Interviewer: The target is an Imm27 family immunity protein from Sphingobacteriaceae.

Target sequence: MNFSKNEKELIGHWEFRDGKMNDDENAKRVEWLIKNHLKKVGSDESGWDILYIDPEDNRLWELIYFHGEMHGGGPPSLVNISEEEADKKYPNHLPY

Starting antibody Fv: VH: EVQLVESGGGLVQPGGSLRLSCAASGFTINDYNMHWVRQAPGKGLEWVASIRVEYSTTYYADSVKGRFTISADTSKNTAYLQMNSLRAEDTAVYYCARLINYTGYEDTDAYWGQGTLVTVSS VL: DIQMTQSPSSLSASVGDRVTITCRASQSIYSFLAWYQQKPGKAPKLLIYSASSLESGVPSRFSGSRSGTDFTLTISSLQPEDFATYYCQQTLSFLYTFGQGTKVEIK

Here is the predicted structure of the unmutated complex.
């Protein structure tokens, strides 16, 4: 379930099913990618956003909780980030 | 008590074949990446091949691509390296290893077998 | 492929000396760098992972650091059991690569 070359984001949502809030297919795929494929580089100053790298193509991804005010931080998302933008947001973890 | 035990090394002529085995105990190989790393006499370490066992995803060094095949049999908890079209430069001690994995479930331990010698000589 | 250039190829040192070994990556590898020690006839032993994290059971005289694509293994006060060959390994790419090794010999 690796990223395709054209994917730029994978936005997770919660969905109501069987009387409970559940991760949707995108949120489940985010969890799989961070567990099994992506390599963790480090977090931003807040500690909420986490930078990952895809070792297949060296693209950078941020794990973000867009609804971080929700219980449990809400559903996870992965968003592609340029190296230039990552240098600004994650300066302690990049080579510069 | 993780243990990795290699076997199958020996003397073989150029163009010949050998199959190496790596019997694992103390963990289930299906949950891990398994690796072969070789070391020619008096030389440094060279990574050869890897397999993500659960998904059968394989990677090979350019020097062995097309000639070597890494595989696993989860029922025997064993990884294999099939080596075909052997050349003199393939002469080395071959180590089986479970190397560090930096995915989201970080594995910070590295385990190596004792190595098995492969000699390719006329 | 990511090339790891390790230096020096060998060095001679005395017990108590501070020893420094370097690796340079051909591209950014972030902190995905491990250091290994190998003694003759033995398999390699992990010393440092994630560029600077000490593996359990490794003496505190060993340390690792990173500056950009340059990585350093330091032994603060060399002990008799530290005479060995040391290797760095990049662990970013699924096509792993090792440095060529540094042999630390007794002076």

All structures and binding effects here are predicted by computation, not measured.

The first variant is heavy R52L, numbering sequentially along each chain. Arg52, in CDR-H2, hydrogen-bonds to target Asn36. Does leucine make a better binder?

Designer: No, it is predicted to be about the same, so the starting sequence remains the working design. Leucine only grazes Asn36, which suggests the hydrogen bond contributes little at this stage.

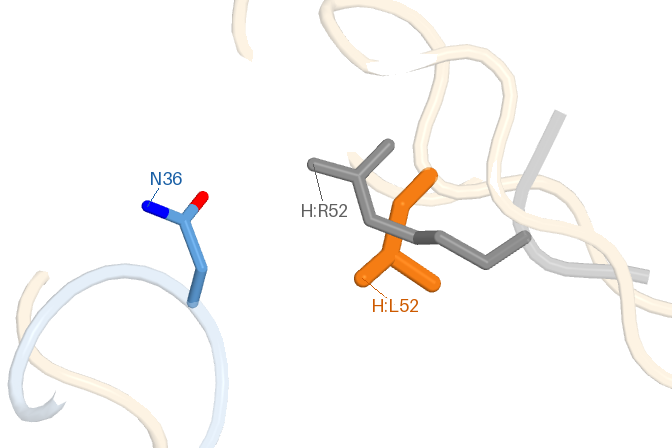
Heavy R52L beside target Asn36, with the old side chain gray, the new one orange and target residues blue. In every panel, a dashed line is a polar contact in that particular model; the text goes by what most predictions agree on, which may be fewer bonds.

Interviewer: In heavy Y59E/T103A, Tyr59 hydrogen-bonds to and rests against target Glu56, while Thr103 in CDR-H3 touches target Asn36 and His37. What happens to complex formation?

Designer: It is predicted to be strongly disfavoured. No reliable binding arrangement emerges, so the new contacts are unknown. Placing glutamate near Glu56 could cause repulsion, and alanine offers less surface than threonine, but their effects can't be separated.

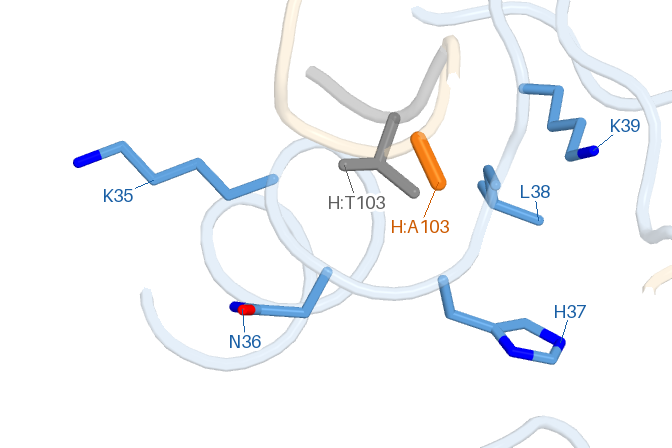
Heavy T103A with target Asn36, His37 and their neighbours.

Interviewer: Heavy Tyr102 lies against target Lys39, and light Phe32 covers target Lys39, Val41 and Ile53. Would you keep heavy Y102K with light F32L?

Designer: Drop it; predicted binding suffers, and the model cannot place the antibody with confidence. Two rings that plausibly cushion the Lys39 side chain disappear together, and the added lysine may repel it.

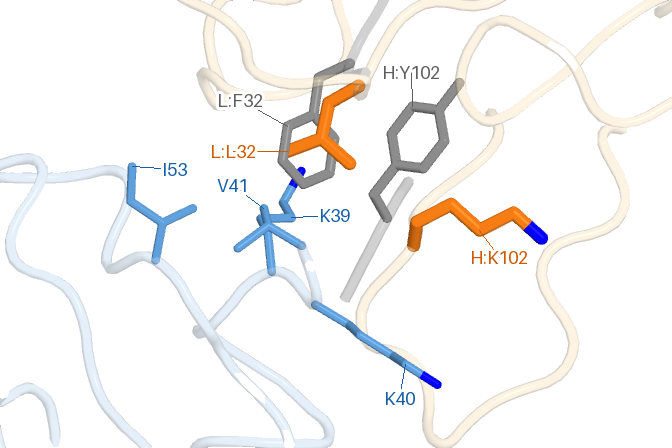
Heavy Y102K and light F32L with target Lys39, Lys40, Val41 and Ile53.

Interviewer: Heavy Tyr55 touches and hydrogen-bonds to target Trp32. Light Phe94, in CDR-L3, sits against target His37, Lys39, Pro55 and Glu56. Does heavy Y55D with light F94Y improve the binder?

Designer: Yes, the predicted gain is large, and this becomes the working design. Tyr94 still lies against Lys39 and Pro55, and adds a hydrogen bond to the His37 backbone. Asp55 hardly reaches Trp32, but heavy Arg52 now packs there, and heavy Tyr102 forms a backbone-to-backbone hydrogen bond with target Lys40. Adding a hydroxyl while keeping the ring is an appealing explanation, though either mutation could be responsible.

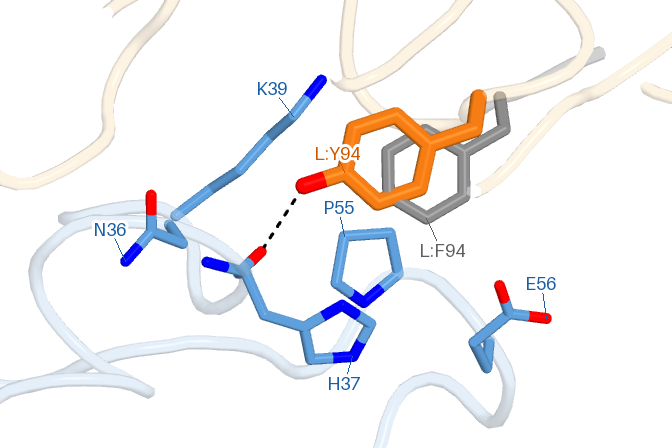
Light F94Y with target His37, Lys39, Pro55 and Glu56.

Interviewer: Heavy Glu54 hydrogen-bonds to target Trp32, and light Tyr30 rests on target Ile53 and Leu94. What do you predict for heavy E54Y with light Y30R?

Designer: Complex formation is predicted to be disfavoured, so neither is retained. Tyr54 touches Trp32 without the hydrogen bond. Arg30 contacts target Val41, forms a salt bridge with Glu83 and bonds to the His93 backbone. Those additions apparently don't repay losing the Trp32 bond, the ring on a hydrophobic patch, or both.

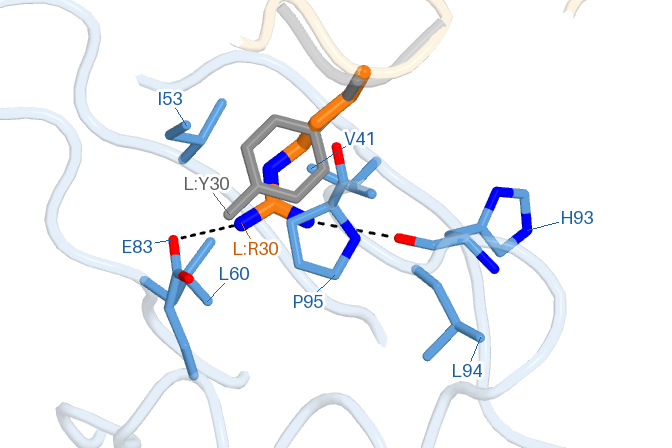
Light Y30R with target Val41, Ile53, Glu83, His93 and Leu94.

Interviewer: Heavy Tyr59 bonds to target Glu56, while light Tyr94 bonds to the target's His37 backbone and touches Lys39 and Pro55. Keep or drop heavy Y59L with light Y94L?

Designer: Drop it; predicted binding suffers badly, with no dependable structure for the complex. Leucine has neither ring nor hydroxyl, so it cannot reproduce either tyrosine's hydrogen bond. Which loss matters more is unresolved.

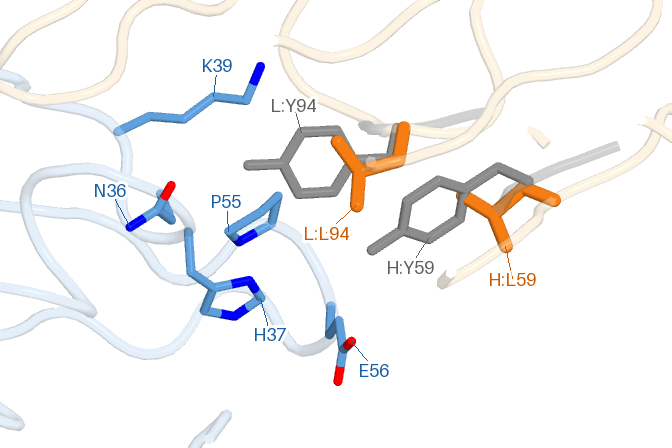
Heavy Y59L and light Y94L with target His37, Lys39, Pro55 and Glu56.

Interviewer: Light Thr91 hydrogen-bonds to target Lys39 through its backbone. Does T91S make a better binder?

Designer: Yes, it is predicted to, and Ser91 joins the working design. The backbone bond persists, and light Tyr30 gains contact with target Val41. However, Lys39 loses its packing with heavy Tyr102 and its bond to the light Leu92 backbone. Removing a methyl group may let the loops settle differently, but the contacts don't clearly explain the gain.

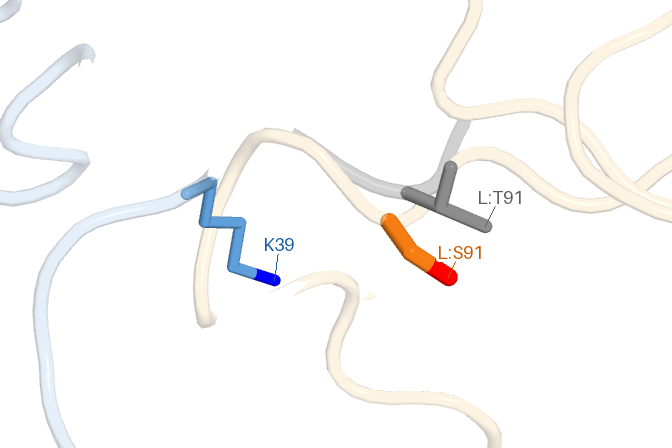
Light T91S beside target Lys39.

Interviewer: Heavy Asn101 also bonds to target Lys39 through its backbone, while light Ser28 has no consistent partner. How does heavy N101E with light S28A affect complex formation?

Designer: It is predicted to be favoured, and both mutations carry forward. Glu101 keeps the backbone bond and adds a salt bridge to Lys39. Ala28 nestles against target Pro95 and Tyr96, its backbone bonding to the latter. The light framework joins in, with Arg66 bonding to the Pro95 backbone and Thr69 touching that same tyrosine. Charge pairing and a closer fit to the target's tail could both help.

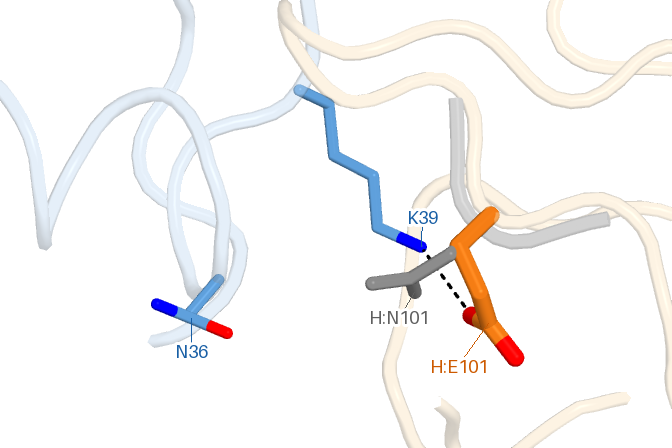
Heavy N101E with target Asn36 and Lys39.

Interviewer: Heavy Tyr105 hydrogen-bonds to target Glu31 and leans on Ile34 and Lys35. Would you keep Y105R?

Designer: Either way; predicted binding barely shifts, so the working design keeps tyrosine. Arginine packs against Lys35 and bonds to its backbone and to target Asn36. Heavy Glu106 gains a salt bridge with target Lys40, while heavy Arg52 stops packing against Asn36. The gains and losses seem to cancel.

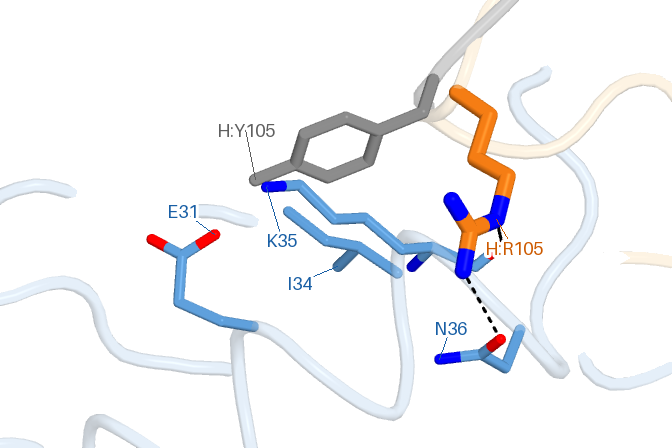
Heavy Y105R with target Glu31, Ile34, Lys35 and Asn36.

Interviewer: Heavy Asp55 only brushes target Trp32, and heavy Tyr59 packs and bonds with target Glu56. Is D55L/Y59I a better binder?

Designer: No, a worse one by prediction, and it is set aside. Leu55 does pack against target Trp32 and Asn36, but Ile59 finds no lasting contact. Heavy Arg52 leaves Trp32, trades its bond to the Asn36 backbone for one to the side chain, and approaches the like-charged target Lys35. Losing the Glu56 contact or displacing Arg52 could outweigh the new packing.

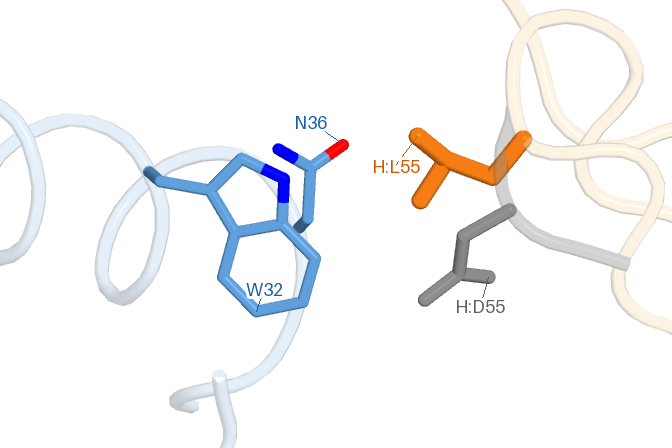
Heavy D55L with target Trp32 and Asn36.

Interviewer: Light Phe32 spans target Lys39, Lys40, Val41 and Ile53, and light Leu92 also touches Ile53. What is the outlook for complex formation with F32H/L92R?

Designer: It is predicted to be heavily disfavoured, and no trustworthy binding arrangement appears. Both mutations put polar groups where hydrophobic side chains covered Ile53, and arginine brings positive charge toward Lys39. This patch probably prefers nonpolar partners.

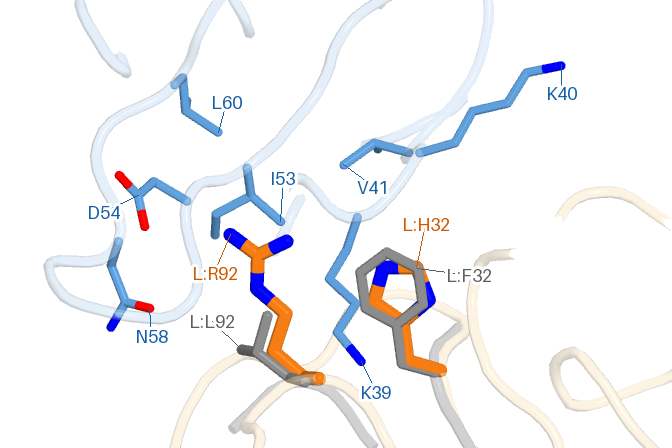
Light F32H/L92R laid onto the working design's pose, with target Lys39, Lys40, Val41 and Ile53.

Interviewer: Heavy Arg52 now packs against target Trp32 and Asn36 and bonds to the Asn36 backbone. Light Tyr96 just skims target Lys39. Keep or drop heavy R52F with light Y96F?

Designer: Drop it; predicted binding falls sharply. Phe52 scarcely meets Asn36, and light Phe96 remains marginal at Lys39. Heavy Thr103 stops packing on target Lys35, and light Ala28 loses its bond to target Tyr96. Leucine was tolerated at heavy 52 earlier, so arginine may matter more now that it has more contacts. The ring's shape or the missing light-chain hydroxyl could also be responsible.

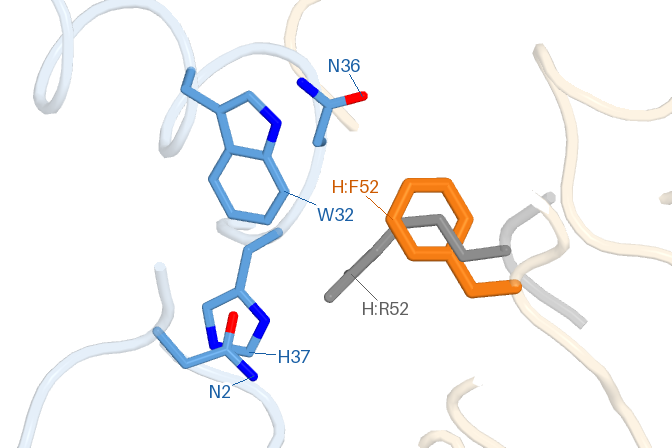
Heavy R52F with target Trp32, Asn36 and His37.

Interviewer: Another variant pairs heavy R52Y with light Y30W. Arg52 has those same contacts, and Tyr30 covers target Val41, Ile53, His93, Leu94 and Pro95. Does this bind better?

Designer: No, it is predicted to bind worse, so the working design stands. Heavy Tyr52 touches and bonds to Asn36 but misses Trp32. Trp30 reaches target Leu60 and bonds to the His93 backbone, yet no longer packs against His93 or Leu94. Light Tyr96 gains a bond to target Lys39. The new rings may simply fit less well despite these extra contacts.

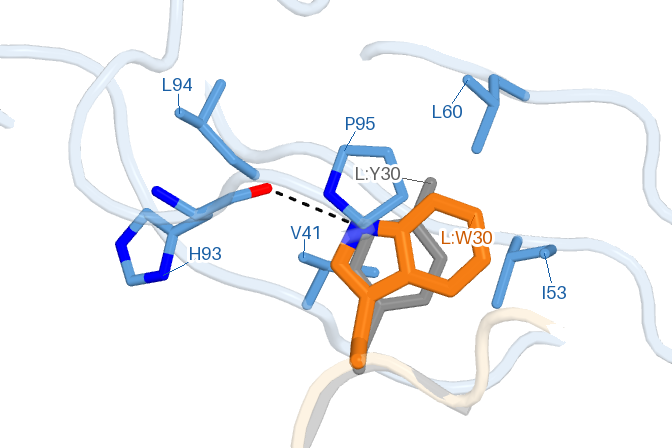
Light Y30W with target Val41, Ile53, Leu60, His93, Leu94 and Pro95.

Interviewer: Light Leu92 rests on target Ile53. What does L92A alone do to complex formation?

Designer: It is predicted to be disfavoured, so leucine stays. Alanine loses Ile53 and only grazes target Pro55 and Asn58. Some contacts appear elsewhere, including heavy Tyr59 with target Asn2, but heavy Arg52 lets go of target Asn36 and heavy Glu54 loses its bond to target Trp32. Leucine's bulk probably both covers Ile53 and helps seat the whole antibody.

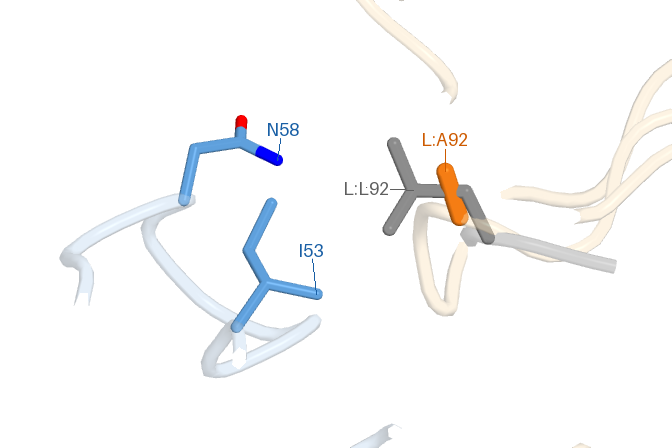
Light L92A with target Ile53 and Asn58.

Interviewer: Heavy Thr103 packs against target Lys35 and bonds to its backbone. Light Tyr94 bonds to the target's His37 backbone and touches Lys39 and Pro55. Would you keep heavy T103D with light Y94E?

Designer: Drop it; predicted binding is much weaker. Asp103 retains only the packing on Lys35, and Glu94 only Pro55. Neither forms a salt bridge, and heavy Glu101 loses both its links to Lys39. Nearby lysines apparently aren't enough to reward acidic groups that displace established hydrogen bonds.

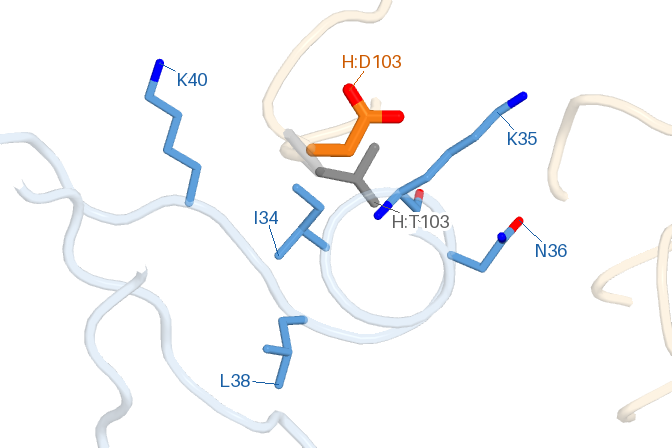
Heavy T103D with target Ile34, Lys35 and Asn36.

Interviewer: Heavy Tyr102 pairs backbone to backbone with target Lys40, next to Thr103 and its hold on target Lys35. Does heavy Y102W/T103S make a better binder?

Designer: No, the prediction is worse, and it is dropped. Trp102 makes no stable contact, and Ser103 touches target Lys39 instead of Lys35. Heavy Glu101 loses its backbone bond to Lys39, and light Phe32 leaves Lys40. Changing these side chains probably shifts CDR-H3 enough to break its backbone pairing.

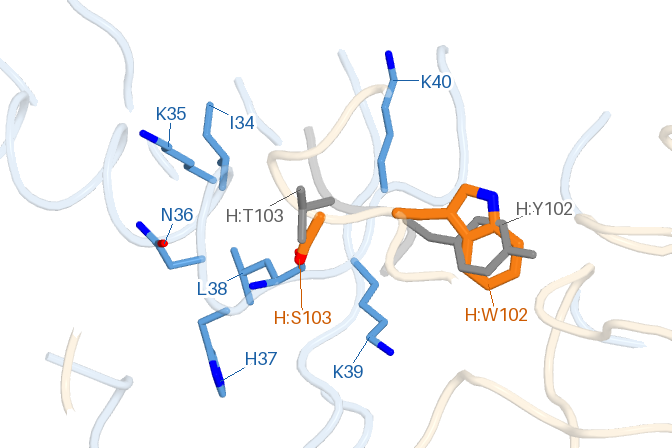
Heavy Y102W/T103S with target Lys35, Lys39, Lys40 and their neighbours.

Interviewer: Which design comes out best overall?

Designer: The one carrying heavy Y55D/N101E and light S28A/T91S/F94Y. It is predicted to bind far better than the start, with a confidently modelled interface.

Its sequence is: VH: EVQLVESGGGLVQPGGSLRLSCAASGFTINDYNMHWVRQAPGKGLEWVASIRVEDSTTYYADSVKGRFTISADTSKNTAYLQMNSLRAEDTAVYYCARLIEYTGYEDTDAYWGQGTLVTVSS VL: DIQMTQSPSSLSASVGDRVTITCRASQAIYSFLAWYQQKPGKAPKLLIYSASSLESGVPSRFSGSRSGTDFTLTISSLQPEDFATYYCQQSLSYLYTFGQGTKVEIK

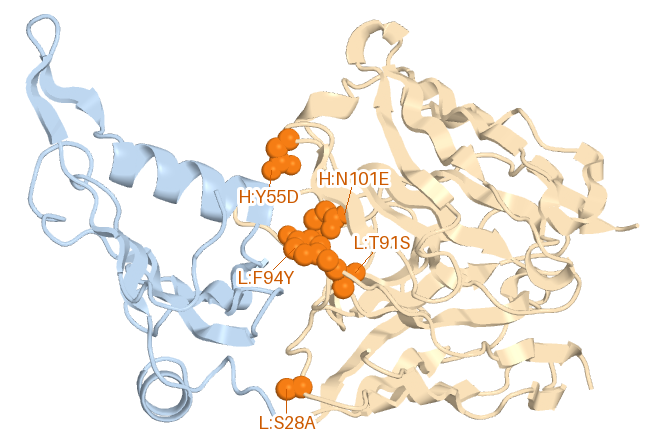
The final complex, with the target pale blue, the binder pale orange and the mutated side chains as orange spheres.

Interviewer: What does this target want from a binder?

Designer: The predictions favour surrounding target Lys39 with an acid at heavy 101, serine at light 91, and rings at light Phe32 and Tyr94, whose hydroxyl can reach the target's His37 backbone. They favour hydrophobic cover for target Val41 and Ile53 from light Tyr30, Phe32 and Leu92, with a small Ala28 against the target's tail.

On the heavy chain, they favour keeping Tyr102, Thr103 and Gly104, which bond to the target backbone at Lys40, Lys35 and Ile34. Arg52 and Glu54 suit target Trp32 and Asn36, and Tyr59 suits target Glu56. Heavy 105 accepts tyrosine or arginine.

The predictions argue against shrinking light Leu92, making the hydrophobic patch polar, stripping the hydrogen-bonding tyrosines at heavy 59 and light 94, or adding charge or bulk just because a partner is nearby. Most of this rests on paired mutations, and among the changes that shift predicted binding, only light T91S and L92A stand alone.